Researcher: The target is an ACT domain-containing protein from Streptomyces.

Target sequence: MSAATQSATYAAPSEALKPRTRPRGAVLRIDVVATPLAVARVALILAHRQFDVLTMDVAAPVDGLRRITIEVDTTDEIRVRQLIKFLNRSLEVVKVVWRNG

Starting minibinder: NEFDYSSEEVLRRAARKIAEQVAEFPGLSAAEKARLARERFERFLREHGIPHISPSVIDRVLREFGFEQ

Predicted complex (target, then binder):
């Protein structure tokens, strides 16, 4: 049994930046202040609230802001709205858009 | 990429969140809430390295949300 080795564990940026298929779960666009703390906080929120992240794209910063696009493995509106609420509590988060809901 | 909001809008959104969070604290007077909100806003500015925002923009946001006193 040798499926434990993960090559390309972090999906190639081109795949994350060029959607080729219909997203399976909720897709959120998160605009944050462009600091490493902001990215880390988003990731911690996702982990602490036990969201299963299918993809996460962290764009290069522009004018002090950074766009993070995530797809989480759920379509449950209540859970997605809770995630949006948790993200919006963070001062680093400027805006959250639920792109497919 | 297109961010359609200015640095002032970013500060205003953070200030609005602080005001909402502070409003939830029971047992504080309006003056105490304003002081707490200002402390949190100043901490936000320090912790997140927003050094390129002019003091006049910061002061305008503080006045808009009543954090100045």
């Amino acid at each position: 049994m040798s499926a434990a080795t993960q090559s390309a564990t972090y999906a190639a940026p081109s795949e994350a930046l060029k959607p080729r298929t219909r997203p399976r779960g909720a897709v959120l666009r998160i605009d944050v202040v462009a600091t490493p703390l902001a990215v880390a906080r988003v990731a911690l929120i996702l982990a602490h609230r036990q969201f299963d992240v299918l993809t996460m794209d962290v764009a290069a910063p522009v004018d002090g802001l950074r766009r993070i696009t995530i797809e989480v493995d759920t379509t449950d509106e209540i859970r997605v709205r809770q995630l949006i609420k948790f993200l919006n509590r963070s001062l680093e988060v400027v805006k959250v858009v639920w792109r497919n809901g | 990429n297109e961010f359609d909001y200015s640095s002032e809008e970013v500060l205003r959104r953070a200030a609005r969140k602080i005001a909402e969070q502070v409003a939830e604290f029971p047992g504080l007077s309006a003056a105490e809430k304003a002081r707490l909100a200002r402390e949190r806003f100043e901490r936000f500015l320090r912790e997140h390295g927003i050094p390129h925002i002019s003091p006049s923009v910061i002061d305008r946001v503080l006045r808009e949300f009543g954090f100045e006193q």

Modeller: All structures and outcomes here come from computer prediction rather than laboratory measurement.

Researcher: The first design makes E2T and R13G in the binder. Glu2 grazes target Arg67, while Arg13 rests against target Val94 and hydrogen-bonds to its backbone, near the like-charged Lys95. What happens?

Modeller: The pair is expected to reduce affinity, so the start remains the parent sequence. No reliable bound arrangement emerges. Glycine cannot reach the target's backbone and may also loosen the binder's first helix.

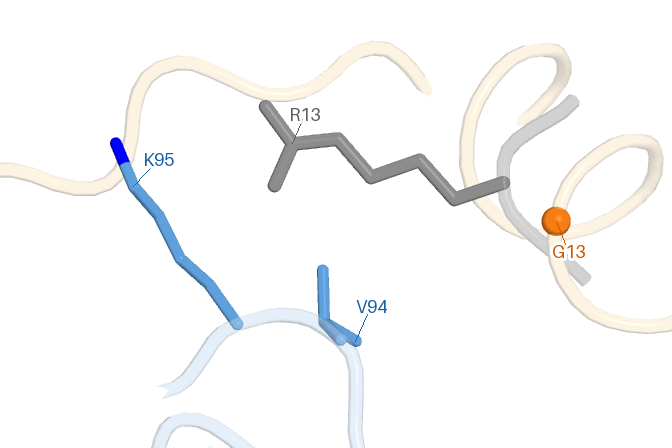
R13G beside target Val94 and Lys95, with the old side chain gray, the new residue orange and the target blue. Each close-up shows one of several predicted models, with close polar atoms joined by dashes; the text counts only contacts that most of the models share.

Researcher: What about A14V and H48A? Ala14, in the first helix, brushes target Leu91. His48, in the second, contacts target Val33, Leu37 and Glu92, hydrogen-bonding to the last.

Modeller: This design is predicted to boost binding and becomes the parent sequence. Val14 still only brushes Leu91, and Ala48 skims target Val33, Thr35 and Pro36. These sparse contacts do not explain the gain.

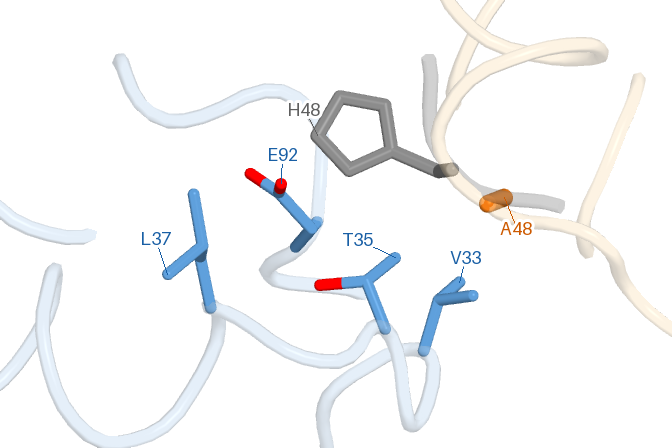
H48A among target Val33, Thr35, Leu37 and Glu92.

Researcher: Next come Y5R, R13K and I18R. Loop residue Tyr5 hydrogen-bonds to target Asp31 and lies against Leu65, Val94 and Lys95. Arg13 holds target Val94, and first-helix Ile18 meets target Leu91.

Modeller: Together they are expected to reduce affinity sharply, leaving the binder's placement uncertain. Arginines at 5 and 18 bring charge to largely nonpolar patches, a plausible cost.

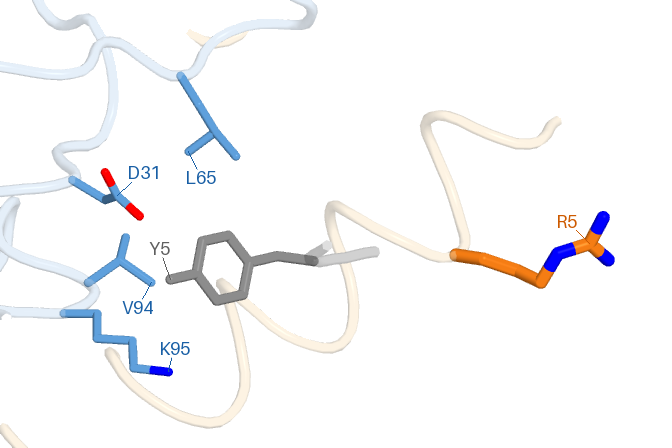
Y5R overlaid on the parent's pose, near target Asp31, Leu65, Val94 and Lys95.

Researcher: In the second helix, how do F44I, E47I and A48L fare? Phe44 covers target Val33, Leu91 and Glu92, Glu47 forms a salt bridge with target Arg41, and Ala48 makes only glancing contacts.

Modeller: They are predicted to diminish binding. Ile44 keeps only Val33, Ile47 meets target Val33 and Thr35, and Leu48 reaches target Gly64. Binder Tyr5 and Ile50 also lose target Leu65 and Val33, respectively. The new packing apparently cannot repay these losses.

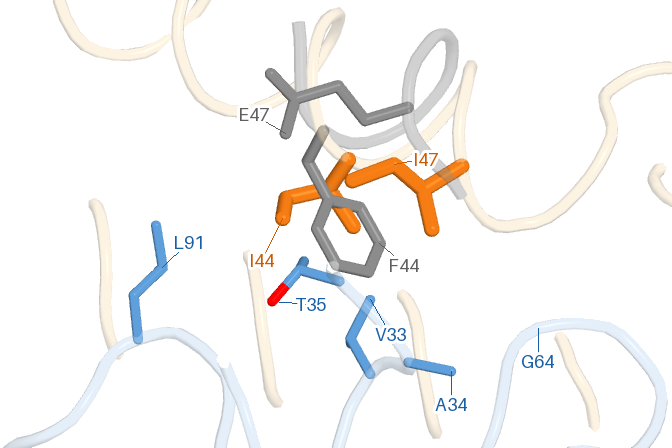
E47I and F44I near target Val33, Thr35 and Leu91, with the old binder overlaid on the new pose.

Researcher: Take N1D, K17I and I50V. Asn1 has no steady partner, and loop residue Ile50 touches target Val33. Lys17, in the first helix, lies along target Leu91 and hydrogen-bonds to the backbone of Asn88, Ser90 and Val93.

Modeller: This set is predicted to diminish binding greatly, with no dependable complex. Lysine's ammonium group suits a cluster of backbone carbonyls, and isoleucine's inability to bond there is a likely contributor.

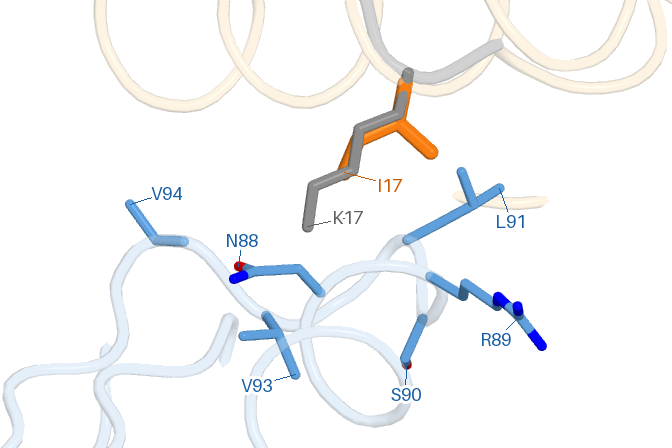
K17I placed on the parent's pose, beside target Asn88, Ser90, Leu91 and Val93.

Researcher: And Y5N with I50V? Tyr5 bonds to target Asp31 and spans Leu65, Val94 and Lys95, while Ile50 meets target Val33.

Modeller: These are expected to reduce affinity steeply, and the binder finds no clear position. Asparagine probably cannot replace the ring's reach and surface, although I50V, shared with the previous design, could also matter.

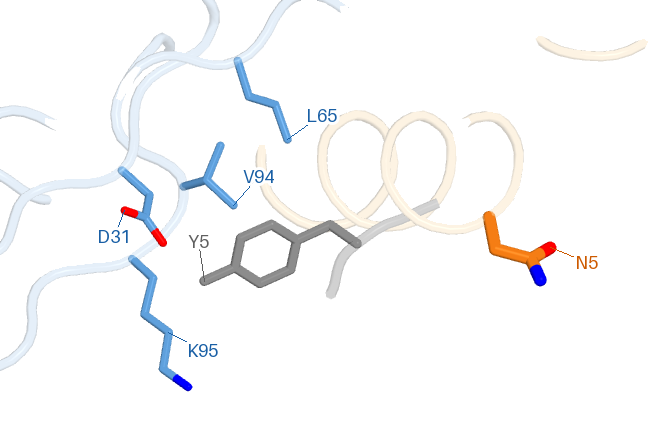
Y5N superimposed on the parent's pose, with target Asp31, Leu65, Val94 and Lys95.

Researcher: What do V10A, V14T and I50L do? First-helix Val10 touches target Leu65, Val14 grazes target Leu91, and Ile50 sits against target Val33.

Modeller: They are predicted to diminish binding. Ala10 now meets target Val94 and Thr14 hydrogen-bonds to Leu91's backbone, but Leu50 has no steady contact, and binder Gln21 loses its bond to the backbone of target Arg89. The losses seem to outweigh the additions.

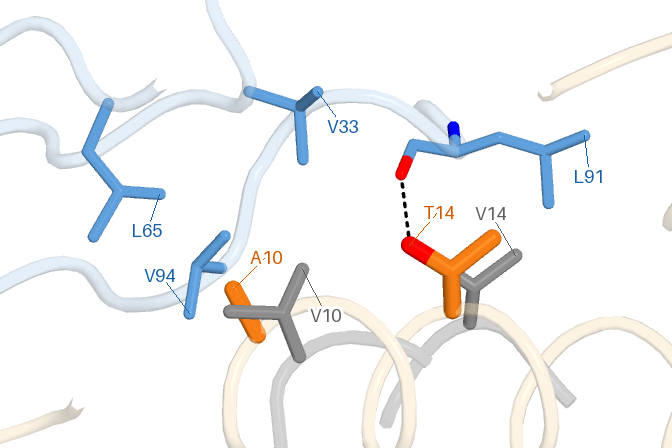
V10A and V14T with target Val33, Leu65, Leu91 and Val94.

Researcher: Consider F3M, R13Y and F44W. Loop residue Phe3 lies across the target's strands at Asp31, Leu65, Arg66 and Arg67. Arg13 bonds to target Val94, and Phe44 covers target Val33, Leu91 and Glu92.

Modeller: The combination is expected to reduce affinity greatly. Its bound geometry is unresolved, perhaps because reshaping these side chains disturbs several separate patches at once.

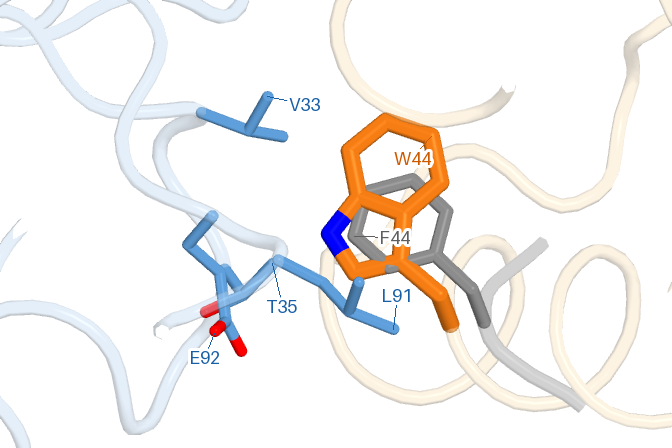
F44W set on the parent's pose, against target Val33, Thr35, Leu91 and Glu92.

Researcher: Now F3W, K17N and A48H. Phe3 covers those strands, Lys17 bonds to the target backbone, and Ala48 skims target Val33, Thr35 and Pro36.

Modeller: This design is predicted to diminish binding severely and gives no trustworthy contacts. Asparagine may be too short to replace lysine, but the bulkier tryptophan and restored histidine are also suspects.

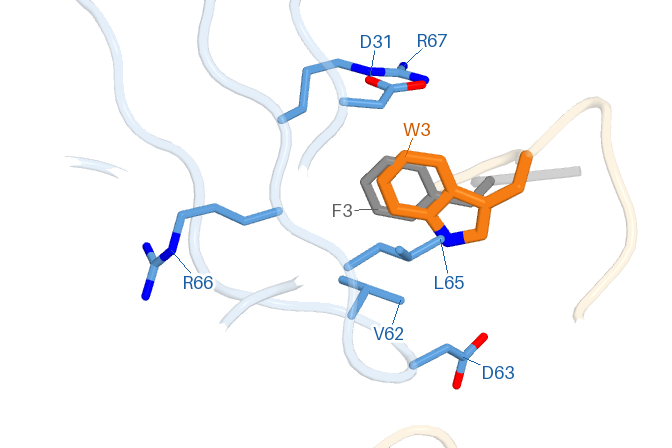
F3W near target Asp31, Leu65, Arg66 and Arg67.

Researcher: How about R13N, I18A and A48N? Arg13 holds target Val94, Ile18 leans on target Leu91, and Ala48 lightly touches the area around target Thr35.

Modeller: They are expected to reduce affinity. Asn13 hydrogen-bonds to the backbone of target Val93 and Asn48 rests on Thr35, but Ala18 hardly reaches Leu91. Thinner nonpolar cover of that leucine may be the cost.

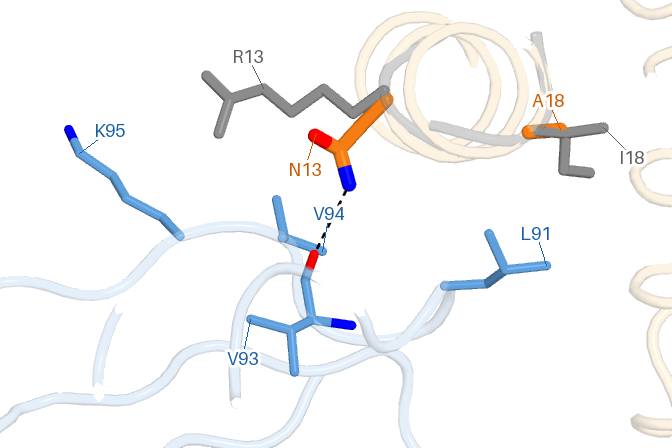
R13N and I18A beside target Leu91, Val93, Val94 and Lys95.

Researcher: E2P, G49M and H52Q all change binder loop residues without steady target contacts. What follows?

Modeller: These mutations are expected to enhance affinity, and they join the parent sequence. Pro2 and Asn1 now touch target Val62, Met49 lies against target Ala34 and Pro36, and Gln52 stays free. Extra packing at the edges plausibly helps, even though binder Glu47 now approaches the like-charged target Glu92.

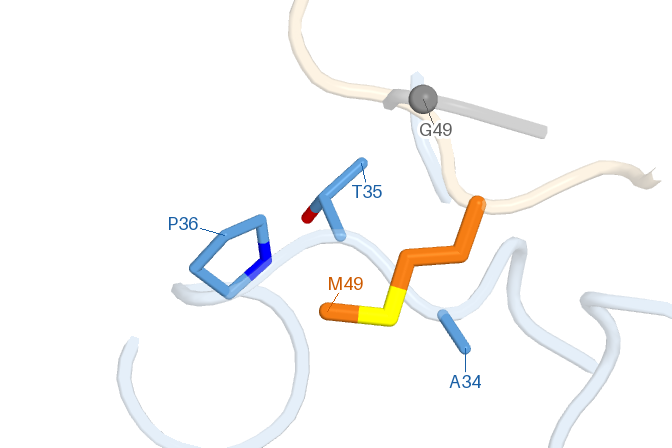
G49M by target Ala34, Thr35 and Pro36, with the old binder overlaid on the new pose.

Researcher: Next are K17Y, I18V and E47I. Lys17 retains its backbone bonds, Ile18 meets target Leu91, and Glu47 touches target Thr35 near Glu92.

Modeller: They are predicted to diminish binding sharply, with no settled placement. Any relief of charge repulsion is probably outweighed by losing lysine, whose bonding a tyrosine hydroxyl cannot reproduce.

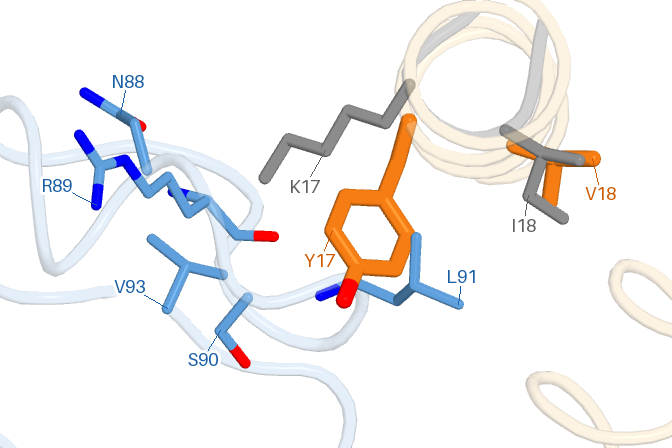
K17Y and I18V on the parent's pose, near target Asn88, Ser90, Leu91 and Val93.

Researcher: And F3W, K17Y and M49H? Phe3 spans target Asp31 and Leu65 through Arg67, Lys17 engages the backbone around target Ser90, and Met49 touches target Ala34 and Pro36.

Modeller: This trio is expected to reduce affinity greatly, and no convincing complex forms. Losing Lys17 is again a plausible cause, though F3W also recurs and its effect cannot be separated.

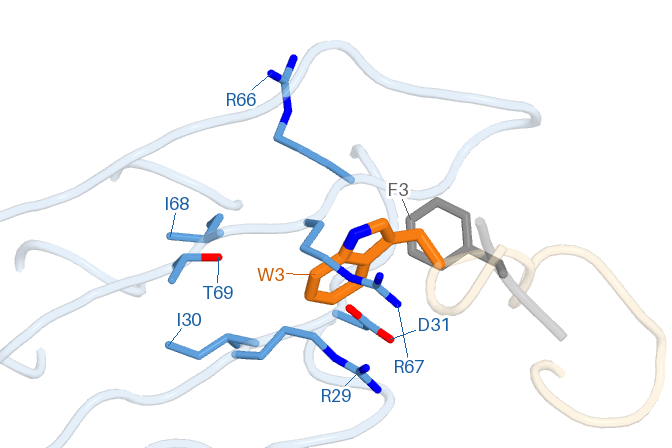
F3W overlaid on the parent's pose, among target Arg29, Asp31, Arg66 and Arg67.

Researcher: What of F44L, E47N and M49W? Their current target partners are Val33, Leu91 and Glu92 for Phe44, Thr35 for Glu47, and Ala34 and Pro36 for Met49.

Modeller: The design is predicted to diminish binding. Leu44 loses Glu92, and Asn47 only skims the target. Trp49 gains a backbone-to-backbone bond with Ala34, and binder Asp4 forms a salt bridge with target Lys95, but binder Arg13 nears that same positive charge. Leucine may cover this patch less well than phenylalanine.

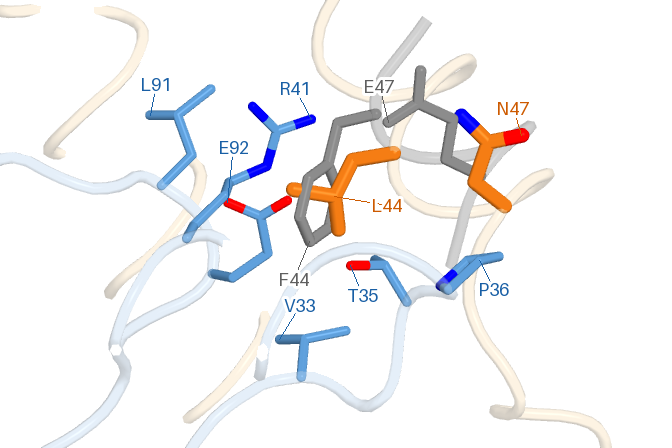
F44L and E47N with target Val33, Thr35, Arg41, Leu91 and Glu92.

Researcher: Take N1I, V10L and K17E. Asn1 touches target Val62 and hydrogen-bonds to Asp63, Val10 grazes target Val33 and Val94, and Lys17 bonds to target Asn88, Ser90 and Val93.

Modeller: These are expected to reduce affinity drastically, leaving the contacts undefined. Glutamate would face backbone oxygens with a negative charge and no hydrogen to donate, a likely mismatch.

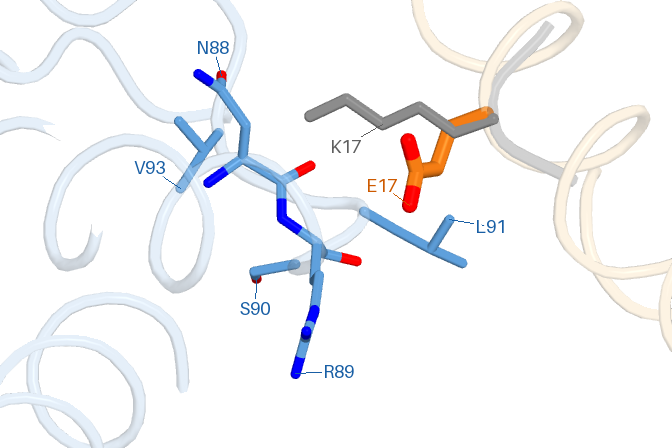
K17E placed on the parent's pose, facing target Asn88, Ser90 and Val93.

Researcher: How do N1Q, F44N and P51K fare? Asn1 engages target Val62 and Asp63, loop residue Pro51 also touches Asp63, and Phe44 covers target Val33, Leu91 and Glu92.

Modeller: They are predicted to diminish binding greatly, without a credible bound structure. A small polar asparagine probably leaves Val33 and Leu91 poorly covered, though the other mutations may contribute.

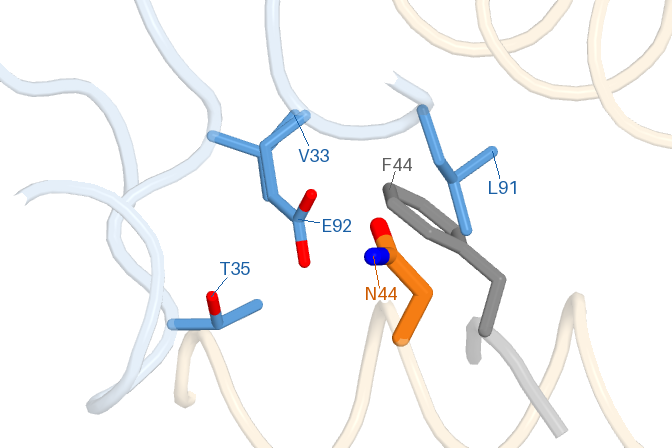
F44N beside target Val33, Thr35, Leu91 and Glu92.

Researcher: Consider K17N, F44W and I50Y. Lys17 bonds to the backbone around target Leu91, while Phe44 and Ile50 share target Val33.

Modeller: This combination is expected to reduce affinity severely, and where the binder sits is unclear. It may both sacrifice lysine's bonds and crowd Val33 with larger rings.

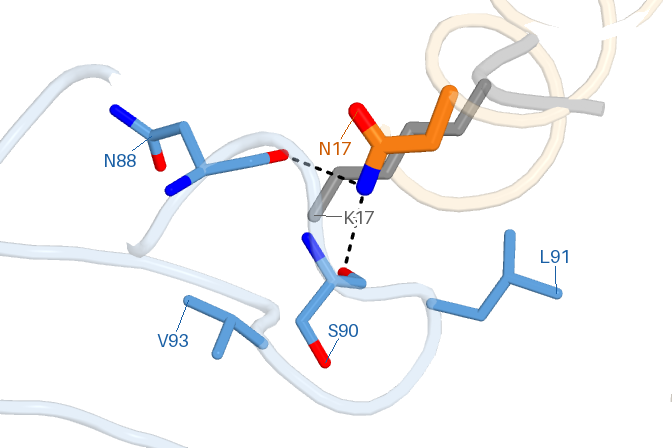
K17N near target Asn88, Ser90, Leu91 and Val93.

Researcher: What about R13N, I18V and I58T? Arg13 bonds to target Val94, Ile18 rests on target Leu91, and Ile58, in the third helix, has no steady target contact.

Modeller: They are predicted to boost binding and are carried forward. Asn13 bonds to the backbone of target Val93, Val18 keeps Leu91, Thr58 stays off the interface, and binder Phe3 gains target Val62. Valine may preserve packing that alanine loses in the earlier R13N design, though the two designs also differ elsewhere.

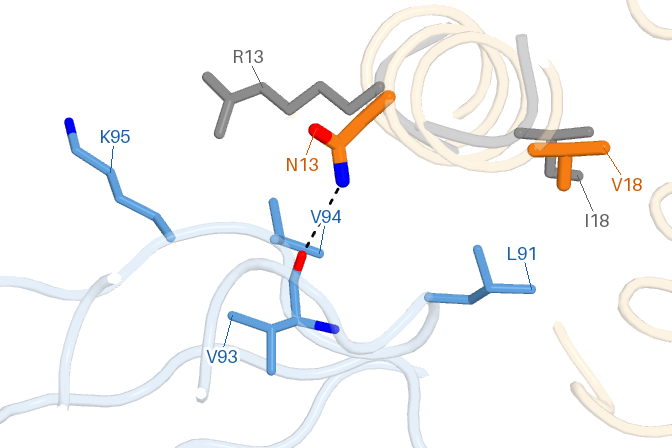
R13N and I18V beside target Leu91, Val93, Val94 and Lys95.

Researcher: Which design is best overall?

Modeller: That one. Together, E2P, R13N, A14V, I18V, H48A, G49M, H52Q and I58T are expected to enhance affinity greatly over the start, with a confidently predicted interface.

Final sequence: NPFDYSSEEVLRNVARKVAEQVAEFPGLSAAEKARLARERFERFLREAMIPQISPSVTDRVLREFGFEQ

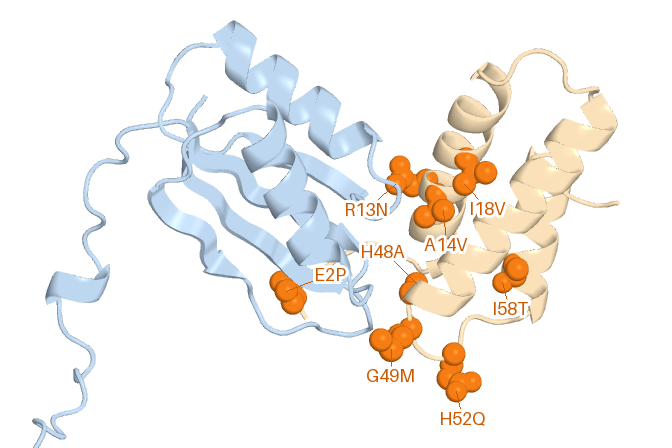
The final complex, with the target pale blue, the binder pale orange and side chains that differ from the start as orange spheres.

Researcher: What does this target want from a binder?

Modeller: The mutations come in groups, so individual roles are inferred. The predictions favor hydrogen-bond donors facing the target backbone from Asn88 to Val93: above all binder Lys17, supported by Asn13 and Gln21. They also favor aromatic rings, with Phe3 over target Leu65 to Arg67, Tyr5 bonding to target Asp31, and Phe44 bridging target Val33 and Leu91. Branched nonpolar residues complete that patch, with valine or isoleucine at binder position 18 and isoleucine at 50. Added loop packing near target Val62 may help.

The predictions disfavor designs that replace Lys17, swap out those rings, put glycine at 13, or make position 18 tiny or charged. New contacts elsewhere do not appear to make up for such losses.